Interviewer: How does an antibody grip a surface where oily strand residues lie among charged side chains and a glycine-rich tail? That is the problem posed by the bacterial molybdopterin synthase sulfur carrier subunit.

The target sequence is: MADIEVRTYATLLKYLPGLDLKEGKKISAKEGLTIQGLLHQLGIPEKETKIIIVNGVHAELSCLLKDGDRVAIFPPVAGGAS

The starting antibody Fv is: VH: EVKLVESGGGLVQPGGSLKLSCAASGITLSDYHMSWVRQTPEKRLEWVAYISDDGSTKYYPDTVKGRFTISRDNAKNSLYLQMSSLRSEDTAMYYCARPADPWDPLRAFDVWGAGTTVTVSS VL: DIQMTQSPSSLSASLGGKVTITCKASQDIKKVLAWYQHKPGKGPRLLIQYALILQPDIPSRFTGSGSGRDYSFSISNLEPEDIAIYYCLQGRNGATFGGGTQLEIK

Predicted structure:
Amino acid sequence: MADIEVRTYATLLKYLPGLDLKEGKKISAKEGLTIQGLLHQLGIPEKETKIIIVNGVHAELSCLLKDGDRVAIFPPVAGGAS
Amino acid sequence: EVKLVESGGGLVQPGGSLKLSCAASGITLSDYHMSWVRQTPEKRLEWVAYISDDGSTKYYPDTVKGRFTISRDNAKNSLYLQMSSLRSEDTAMYYCARPADPWDPLRAFDVWGAGTTVTVSS
Amino acid sequence: DIQMTQSPSSLSASLGGKVTITCKASQDIKKVLAWYQHKPGKGPRLLIQYALILQPDIPSRFTGSGSGRDYSFSISNLEPEDIAIYYCLQGRNGATFGGGTQLEIK
């Protein structure tokens, strides 16, 4: 099991209700989970996402998640951050 | 409305010192990491200082390291840049800027002030 | 250190036209790139983050693209208020701006 932190933005906020201003939502992930698998686990349709940022850089959907990863999920237009 | 207002710029001789201030309104600065960015007379933009929201972490590029000190007073909702050993190449418009991303504070800056001018000349 | 090469340094275009500005990084920046508009007397304005994510209240005629080391920014349907200097910013390692592009409209 890996403990990761996830944030969503704008129209994707509905998939992670109650998200804090600074902190991400803590998620327990199975070993070997990909970003694509994470989207499925969270119920986030892949086609509603534009870019996935892991630990500050763009990551592909096939990227494997590790314990302590910070995952930011963006739709085409970022909102709600300010 | 979020506003950042810089002040304290002016004319100073090489080797001199100057302290810039940035007053924030419409936000609580203690919620945000902050940076200073400058624009040279050649219209180049350069990041020059970063401070974390609680003030515990500071970063500088090599061009100013050891000469500039960023600080904050969260009770006064203010950010500062103490500049010393000033050189002619430090002549610029100085902006305070708010990082857009709470996780990755050097990725982009989403709120800027209008700037204050520093001129270092004999 | 990551260097950013922005091209062109200046350009002139007609109202209603389209322009494209490029930035090339000295190494892969994995889309950690922002675009700014800067007008005299104001602070820079963030337009695009992560190469392609448009900021709130920015018109969709502003677009960004690219990956790896090579990034592009375009403005379509040019308006008089688009006269400005445009900058890219890499944020993968430290913060490095491109040299800027002055846009004029004739």

Designer: Every structure and outcome here is computed, not measured, with effects drawn from comparing predicted interfaces. Numbering runs sequentially along each chain. Initially, light-chain CDR-L2 covers target Lys50, Ile51, Ile53 and Phe74, while heavy-chain Trp103 lies across the strands bearing target Arg7 and Arg70.

Interviewer: What does light-chain p.Leu52Ala do?

Designer: It is expected to make a much weaker binder. Leu52, in CDR-L2, rests against target Lys50, and with alanine no reliable binding arrangement emerges. A methyl group may be too short to cover lysine's hydrocarbon stem.

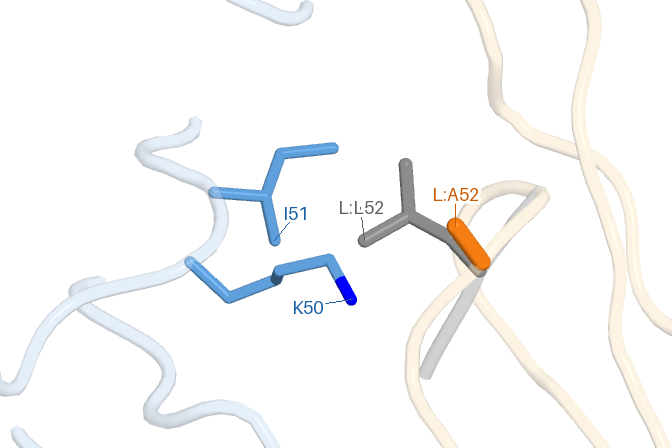
Light-chain p.Leu52Ala near target Lys50 and Ile51, with the old side chain gray, the new one orange and target residues blue. The close-ups each come from a single predicted structure, whose polar contacts are dashed; only those that persist from model to model count as bonds in the text.

Interviewer: And light-chain p.Leu54Phe, in the same loop?

Designer: This candidate is expected to be a much stronger binder and becomes the parent sequence. Leucine only grazes target Val77 and Ala78, whereas the phenylalanine's backbone hydrogen-bonds to the backbone of target Pro76 and Ala78. The ring may help seat the loop against the tail. Heavy-chain Pro102 also meets target Lys22, while heavy-chain Trp103 loses its hydrogen bond there.

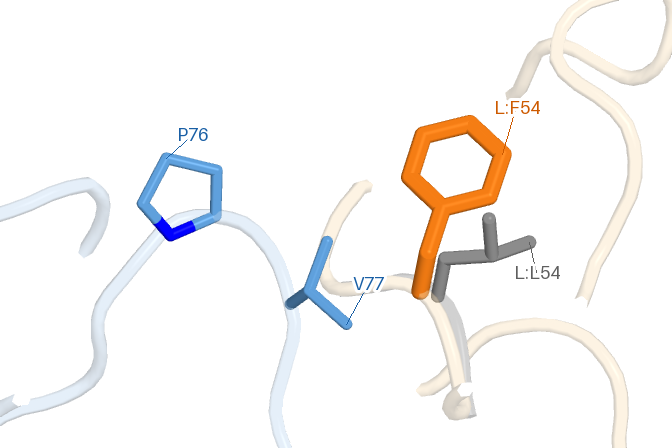
Light-chain p.Leu54Phe beside target Pro76 and Val77.

Interviewer: What about heavy-chain p.Ser30Ala and p.Asp53Thr with light-chain p.Tyr50Lys?

Designer: A much weaker binder is expected, with no dependable placement on the target. In the parent sequence, Ser30 brushes target Lys22, Asp53 forms a salt bridge with it, and Tyr50 covers target Ile51, Ile53 and Phe74. Both charge pairing and hydrophobic cover are at stake, and this candidate cannot separate them.

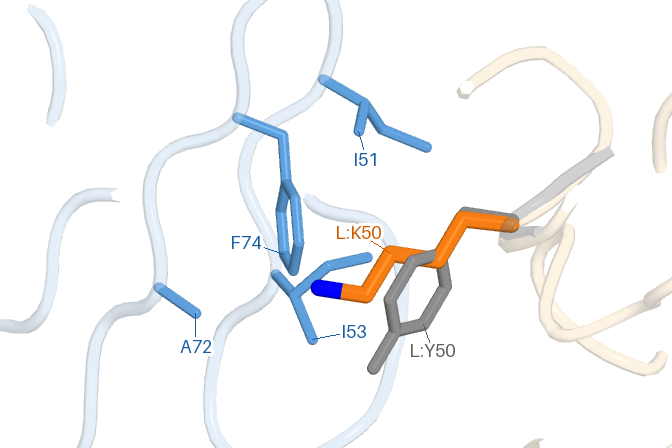
Light-chain p.Tyr50Lys, overlaid on the earlier design's pose, with target Ile51, Ile53, Ala72 and Phe74.

Interviewer: How does heavy-chain p.Arg98Lys fare with light-chain p.Tyr50Trp and p.Gln55Phe?

Designer: The expectation is a far weaker binder, and its position is uncertain. Arg98 has no consistent target contact, but Gln55 hydrogen-bonds to target Ala78's backbone, which a phenylalanine side chain cannot do. Tryptophan might also crowd Tyr50's patch, though no edit is isolated.

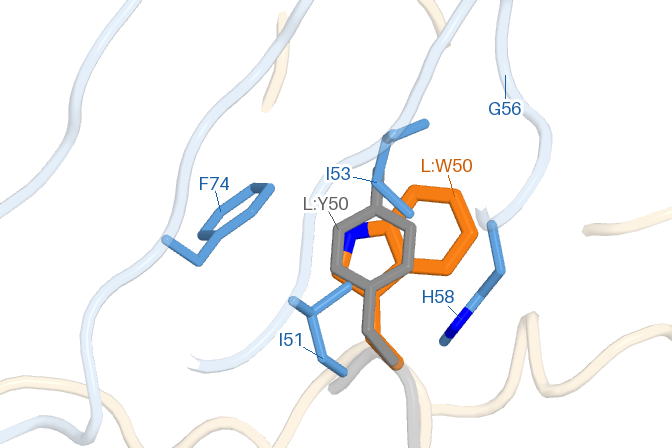
Light-chain p.Tyr50Trp among target Ile51, Ile53, Gly56, His58 and Phe74.

Interviewer: What happens with light-chain p.Ile53Phe?

Designer: It is expected to bind much more weakly. The isoleucine touches target Lys50, Ile51, Phe74, Pro76 and Ala78. Phenylalanine keeps Phe74 and Ala78 but trades the rest for Ala10, Pro75 and Val77. Although heavy-chain Trp103 regains its hydrogen bond, a compact branched side chain seems better suited to bridging strand and tail.

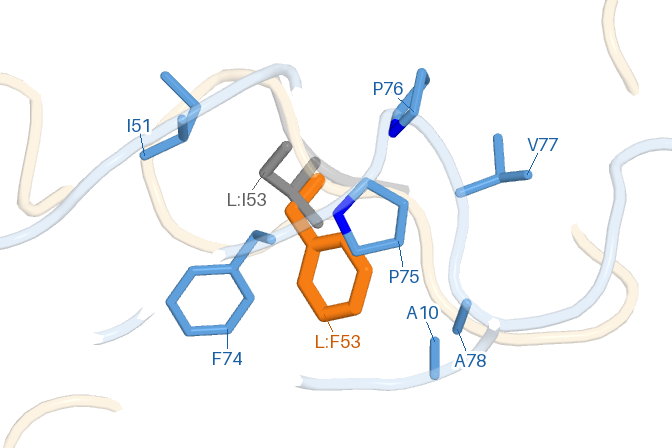
Light-chain p.Ile53Phe with target Ala10, Ile51, Phe74, Pro75, Pro76, Val77 and Ala78.

Interviewer: And light-chain p.Tyr50Lys alone?

Designer: That edit suffices for a much weaker predicted binder, which the model cannot place with confidence. Replacing a ring with a flexible, charged chain probably suits the hydrophobic patch of target Ile51, Ile53 and Phe74 poorly.

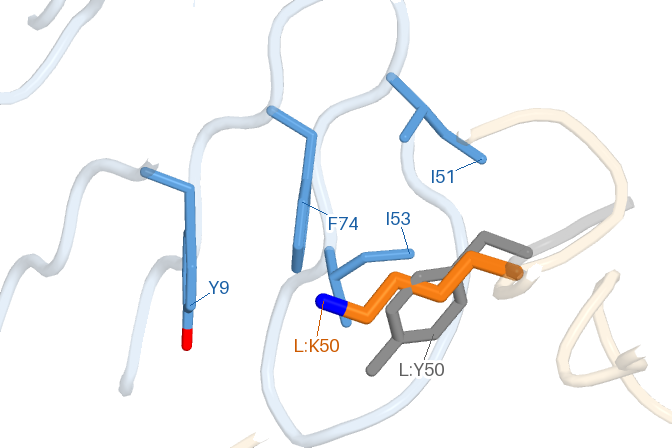
Light-chain p.Tyr50Lys, overlaid on the earlier design's pose, with target Tyr9, Ile51, Ile53 and Phe74.

Interviewer: Suppose heavy-chain p.Arg107Glu joins light-chain p.Lys30Pro and p.Tyr50Leu?

Designer: That is expected to be a far weaker binder, without a trustworthy docked structure. In the parent sequence, Arg107 hydrogen-bonds to target Gly56's backbone, and Lys30 touches target Val57 and pairs backbones with His58. Glutamate reverses the charge, proline lacks a backbone NH, and leucine removes Tyr50's ring. Any could contribute.

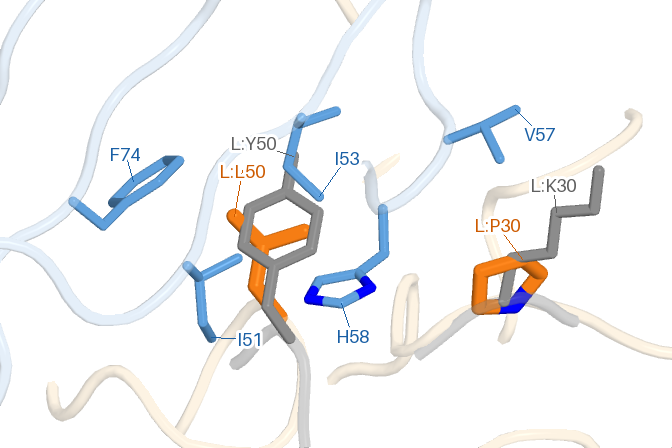
Light-chain p.Tyr50Leu and p.Lys30Pro with target Ile51, Ile53, Val57, His58 and Phe74.

Interviewer: What of heavy-chain p.Asp31Leu and p.Asp53Glu with light-chain p.Leu52Gly?

Designer: Predicted binding is much weaker, and the complex is ill defined. Before the edits, Asp31 meets target Leu21, Asp53 pairs with target Lys22, and Leu52 touches target Lys50 and Ile51. Losing the leucine side chain fits the alanine result, but the heavy-chain edits may matter too.

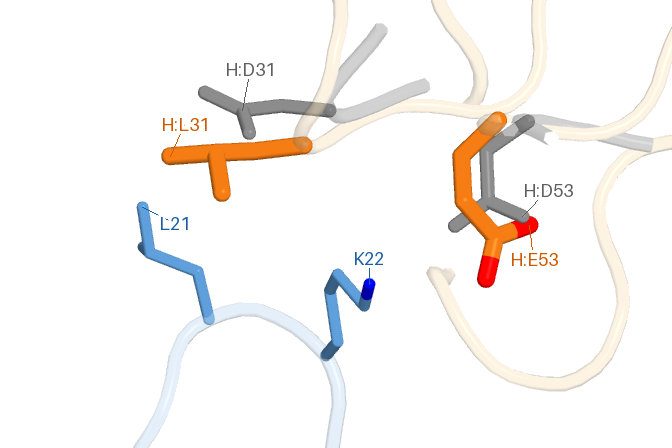
Heavy-chain p.Asp31Leu and p.Asp53Glu near target Leu21 and Lys22.

Interviewer: What does light-chain p.Gln55Glu bring?

Designer: It is expected to be a stronger binder and is carried forward. Glutamine's hydrogen bond to target Ala78 gives way to glancing contact along Val77 to Gly80. Heavy-chain Asp101 gains a hydrogen bond to target Tyr9, while heavy-chain Arg107 leaves target Gly56. These exchanges do not clearly explain the gain.

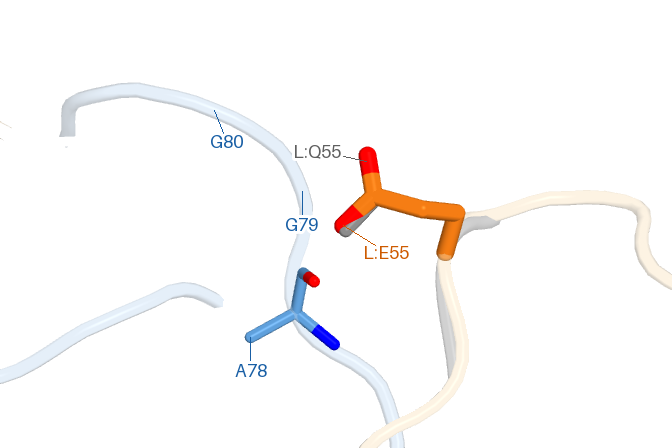
Light-chain p.Gln55Glu beside target Ala78, Gly79 and Gly80.

Interviewer: And light-chain p.Arg92Phe, in CDR-L3?

Designer: Expect a much weaker binder. Both side chains lie against target Val57, so the contacts leave this unexplained.

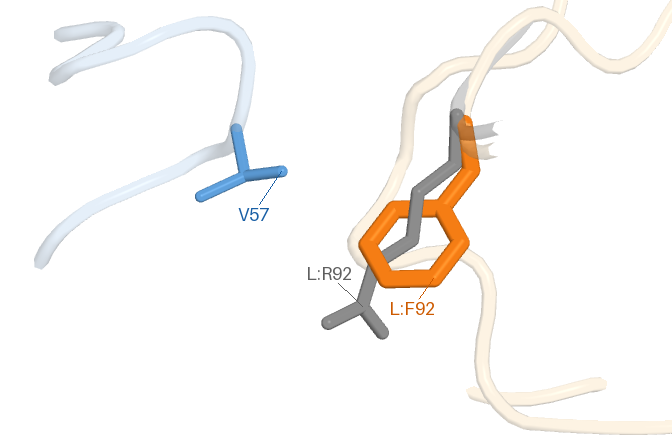
Light-chain p.Arg92Phe beside target Val57.

Interviewer: What if light-chain p.Phe54Leu restores the original residue?

Designer: The reversal is expected to give a much weaker binder. The backbone hydrogen bonds to target Pro76 and Ala78 persist, and light-chain Ile53 even gains target Val77. Those bonds therefore cannot fully explain phenylalanine's advantage, which may lie in supporting the loop.

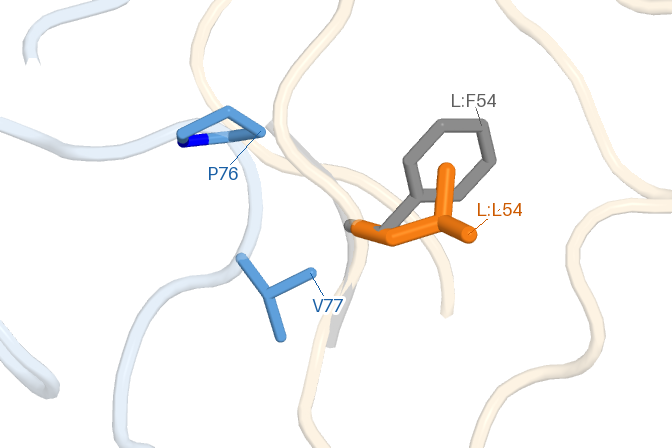
Light-chain p.Phe54Leu beside target Pro76 and Val77.

Interviewer: How about heavy-chain p.Asp110Gln, in CDR-H3?

Designer: It is expected to be a comparable binder, so the parent sequence stays. Aspartate rests on target Gly80, while glutamine skims Gly79 and Gly80, and heavy-chain Trp103 recovers its hydrogen bond to target Lys22. The charge here seems dispensable.

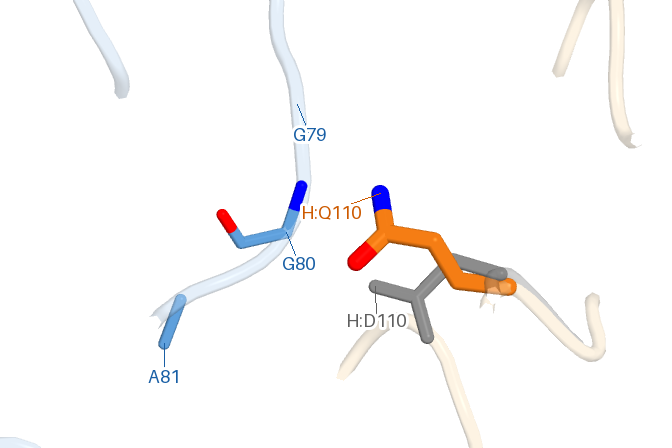
Heavy-chain p.Asp110Gln near target Gly79, Gly80 and Ala81.

Interviewer: And heavy-chain p.Pro99Asn, p.Ala100Ser and p.Asp104Phe together?

Designer: A stronger binder is expected, and all three enter the parent sequence. Position 99 has no lasting target contact either way, and position 100 loses a backbone hydrogen bond to target Ala81. Where Asp104 hardly reaches target Gly56, phenylalanine lies against Asn55, Gly56 and Arg70. Heavy-chain Trp103 and Arg107 regain hydrogen bonds to the target backbone, while heavy-chain Asp101 and Pro102 release target Tyr9 and Lys22, respectively. The ring's broader cover is a plausible cause, but the credit belongs to the group.

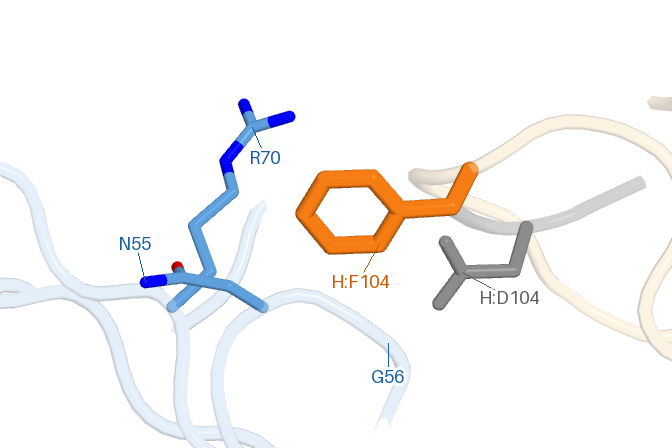
Heavy-chain p.Asp104Phe with target Asn55, Gly56 and Arg70.

Interviewer: What follows from heavy-chain p.Asp53Glu and p.Phe104Arg with light-chain p.Val32Thr?

Designer: This is expected to be a far weaker binder, with no convincing fit. Glutamate lengthens the salt-bridge partner of target Lys22, arginine puts positive charge near target Arg70, and threonine adds polarity where Val32 meets target Val57. Their separate effects are unknown.

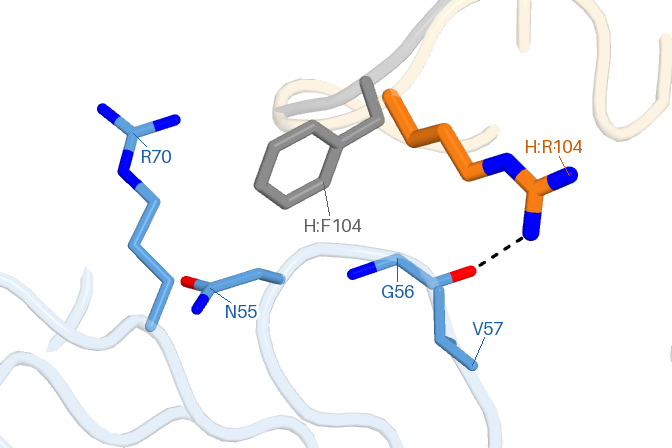
Heavy-chain p.Phe104Arg with target Asn55, Gly56, Val57 and Arg70.

Interviewer: And heavy-chain p.Asp31Pro with light-chain p.Leu52Phe and p.Arg92Gln?

Designer: The prediction is a weaker binder. Asp31 contacts target Leu21 and Lys22, whereas proline merely brushes Lys22. Phe52 and Gln92 keep their predecessors' contacts with target Lys50 and Val57, and heavy-chain Phe104 gains target Ile53. The loss at Leu21 may contribute, but it is not isolated.

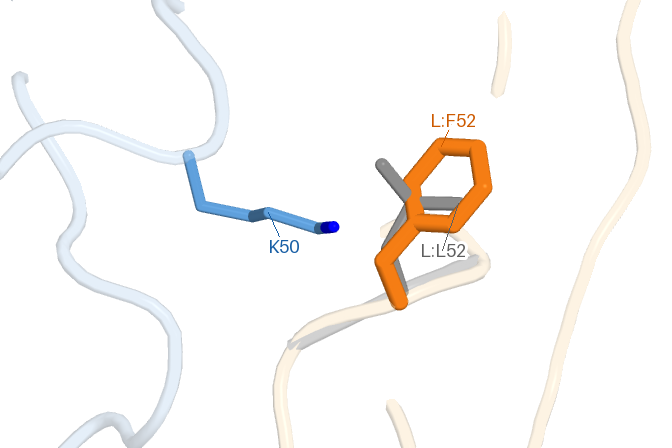
Light-chain p.Leu52Phe beside target Lys50.

Interviewer: Which design is best overall?

Designer: The one carrying light-chain p.Leu54Phe and p.Gln55Glu with heavy-chain p.Pro99Asn, p.Ala100Ser and p.Asp104Phe. It is expected to be a much stronger binder than the start, with a confidently modelled interface.

Its sequence is: VH: EVKLVESGGGLVQPGGSLKLSCAASGITLSDYHMSWVRQTPEKRLEWVAYISDDGSTKYYPDTVKGRFTISRDNAKNSLYLQMSSLRSEDTAMYYCARNSDPWFPLRAFDVWGAGTTVTVSS VL: DIQMTQSPSSLSASLGGKVTITCKASQDIKKVLAWYQHKPGKGPRLLIQYALIFEPDIPSRFTGSGSGRDYSFSISNLEPEDIAIYYCLQGRNGATFGGGTQLEIK

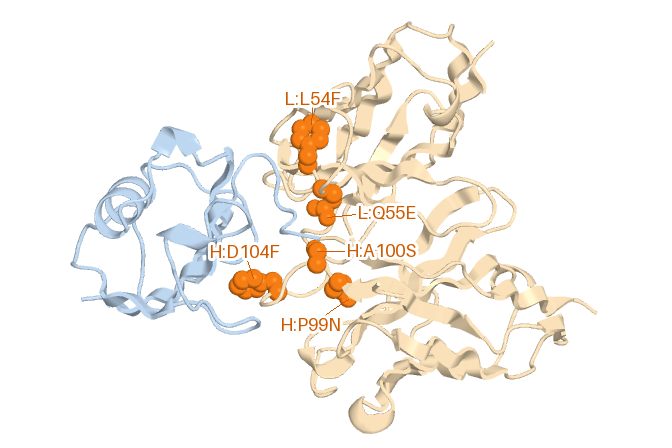
The final complex, with the target pale blue, the binder pale orange and side chains differing from the start as orange spheres.

Interviewer: What does this target want from a binder?

Designer: The clearest preferences are in the light chain. The predictions favor Tyr50's ring over target Ile51, Ile53 and Phe74, Leu52 against target Lys50, compact Ile53 between strand and tail, Phe54 and acidic Glu55 beside the tail, and Arg92 at target Val57.

In the heavy chain, the favored design has Asp53 paired with target Lys22, Trp103 across the strands, Phe104 near target Arg70, and Arg107 at target Gly56, though none is tested alone.

In the light chain, the predictions argue against lysine at 50, shrinking 52, restoring leucine at 54, and phenylalanine at 53 or 92.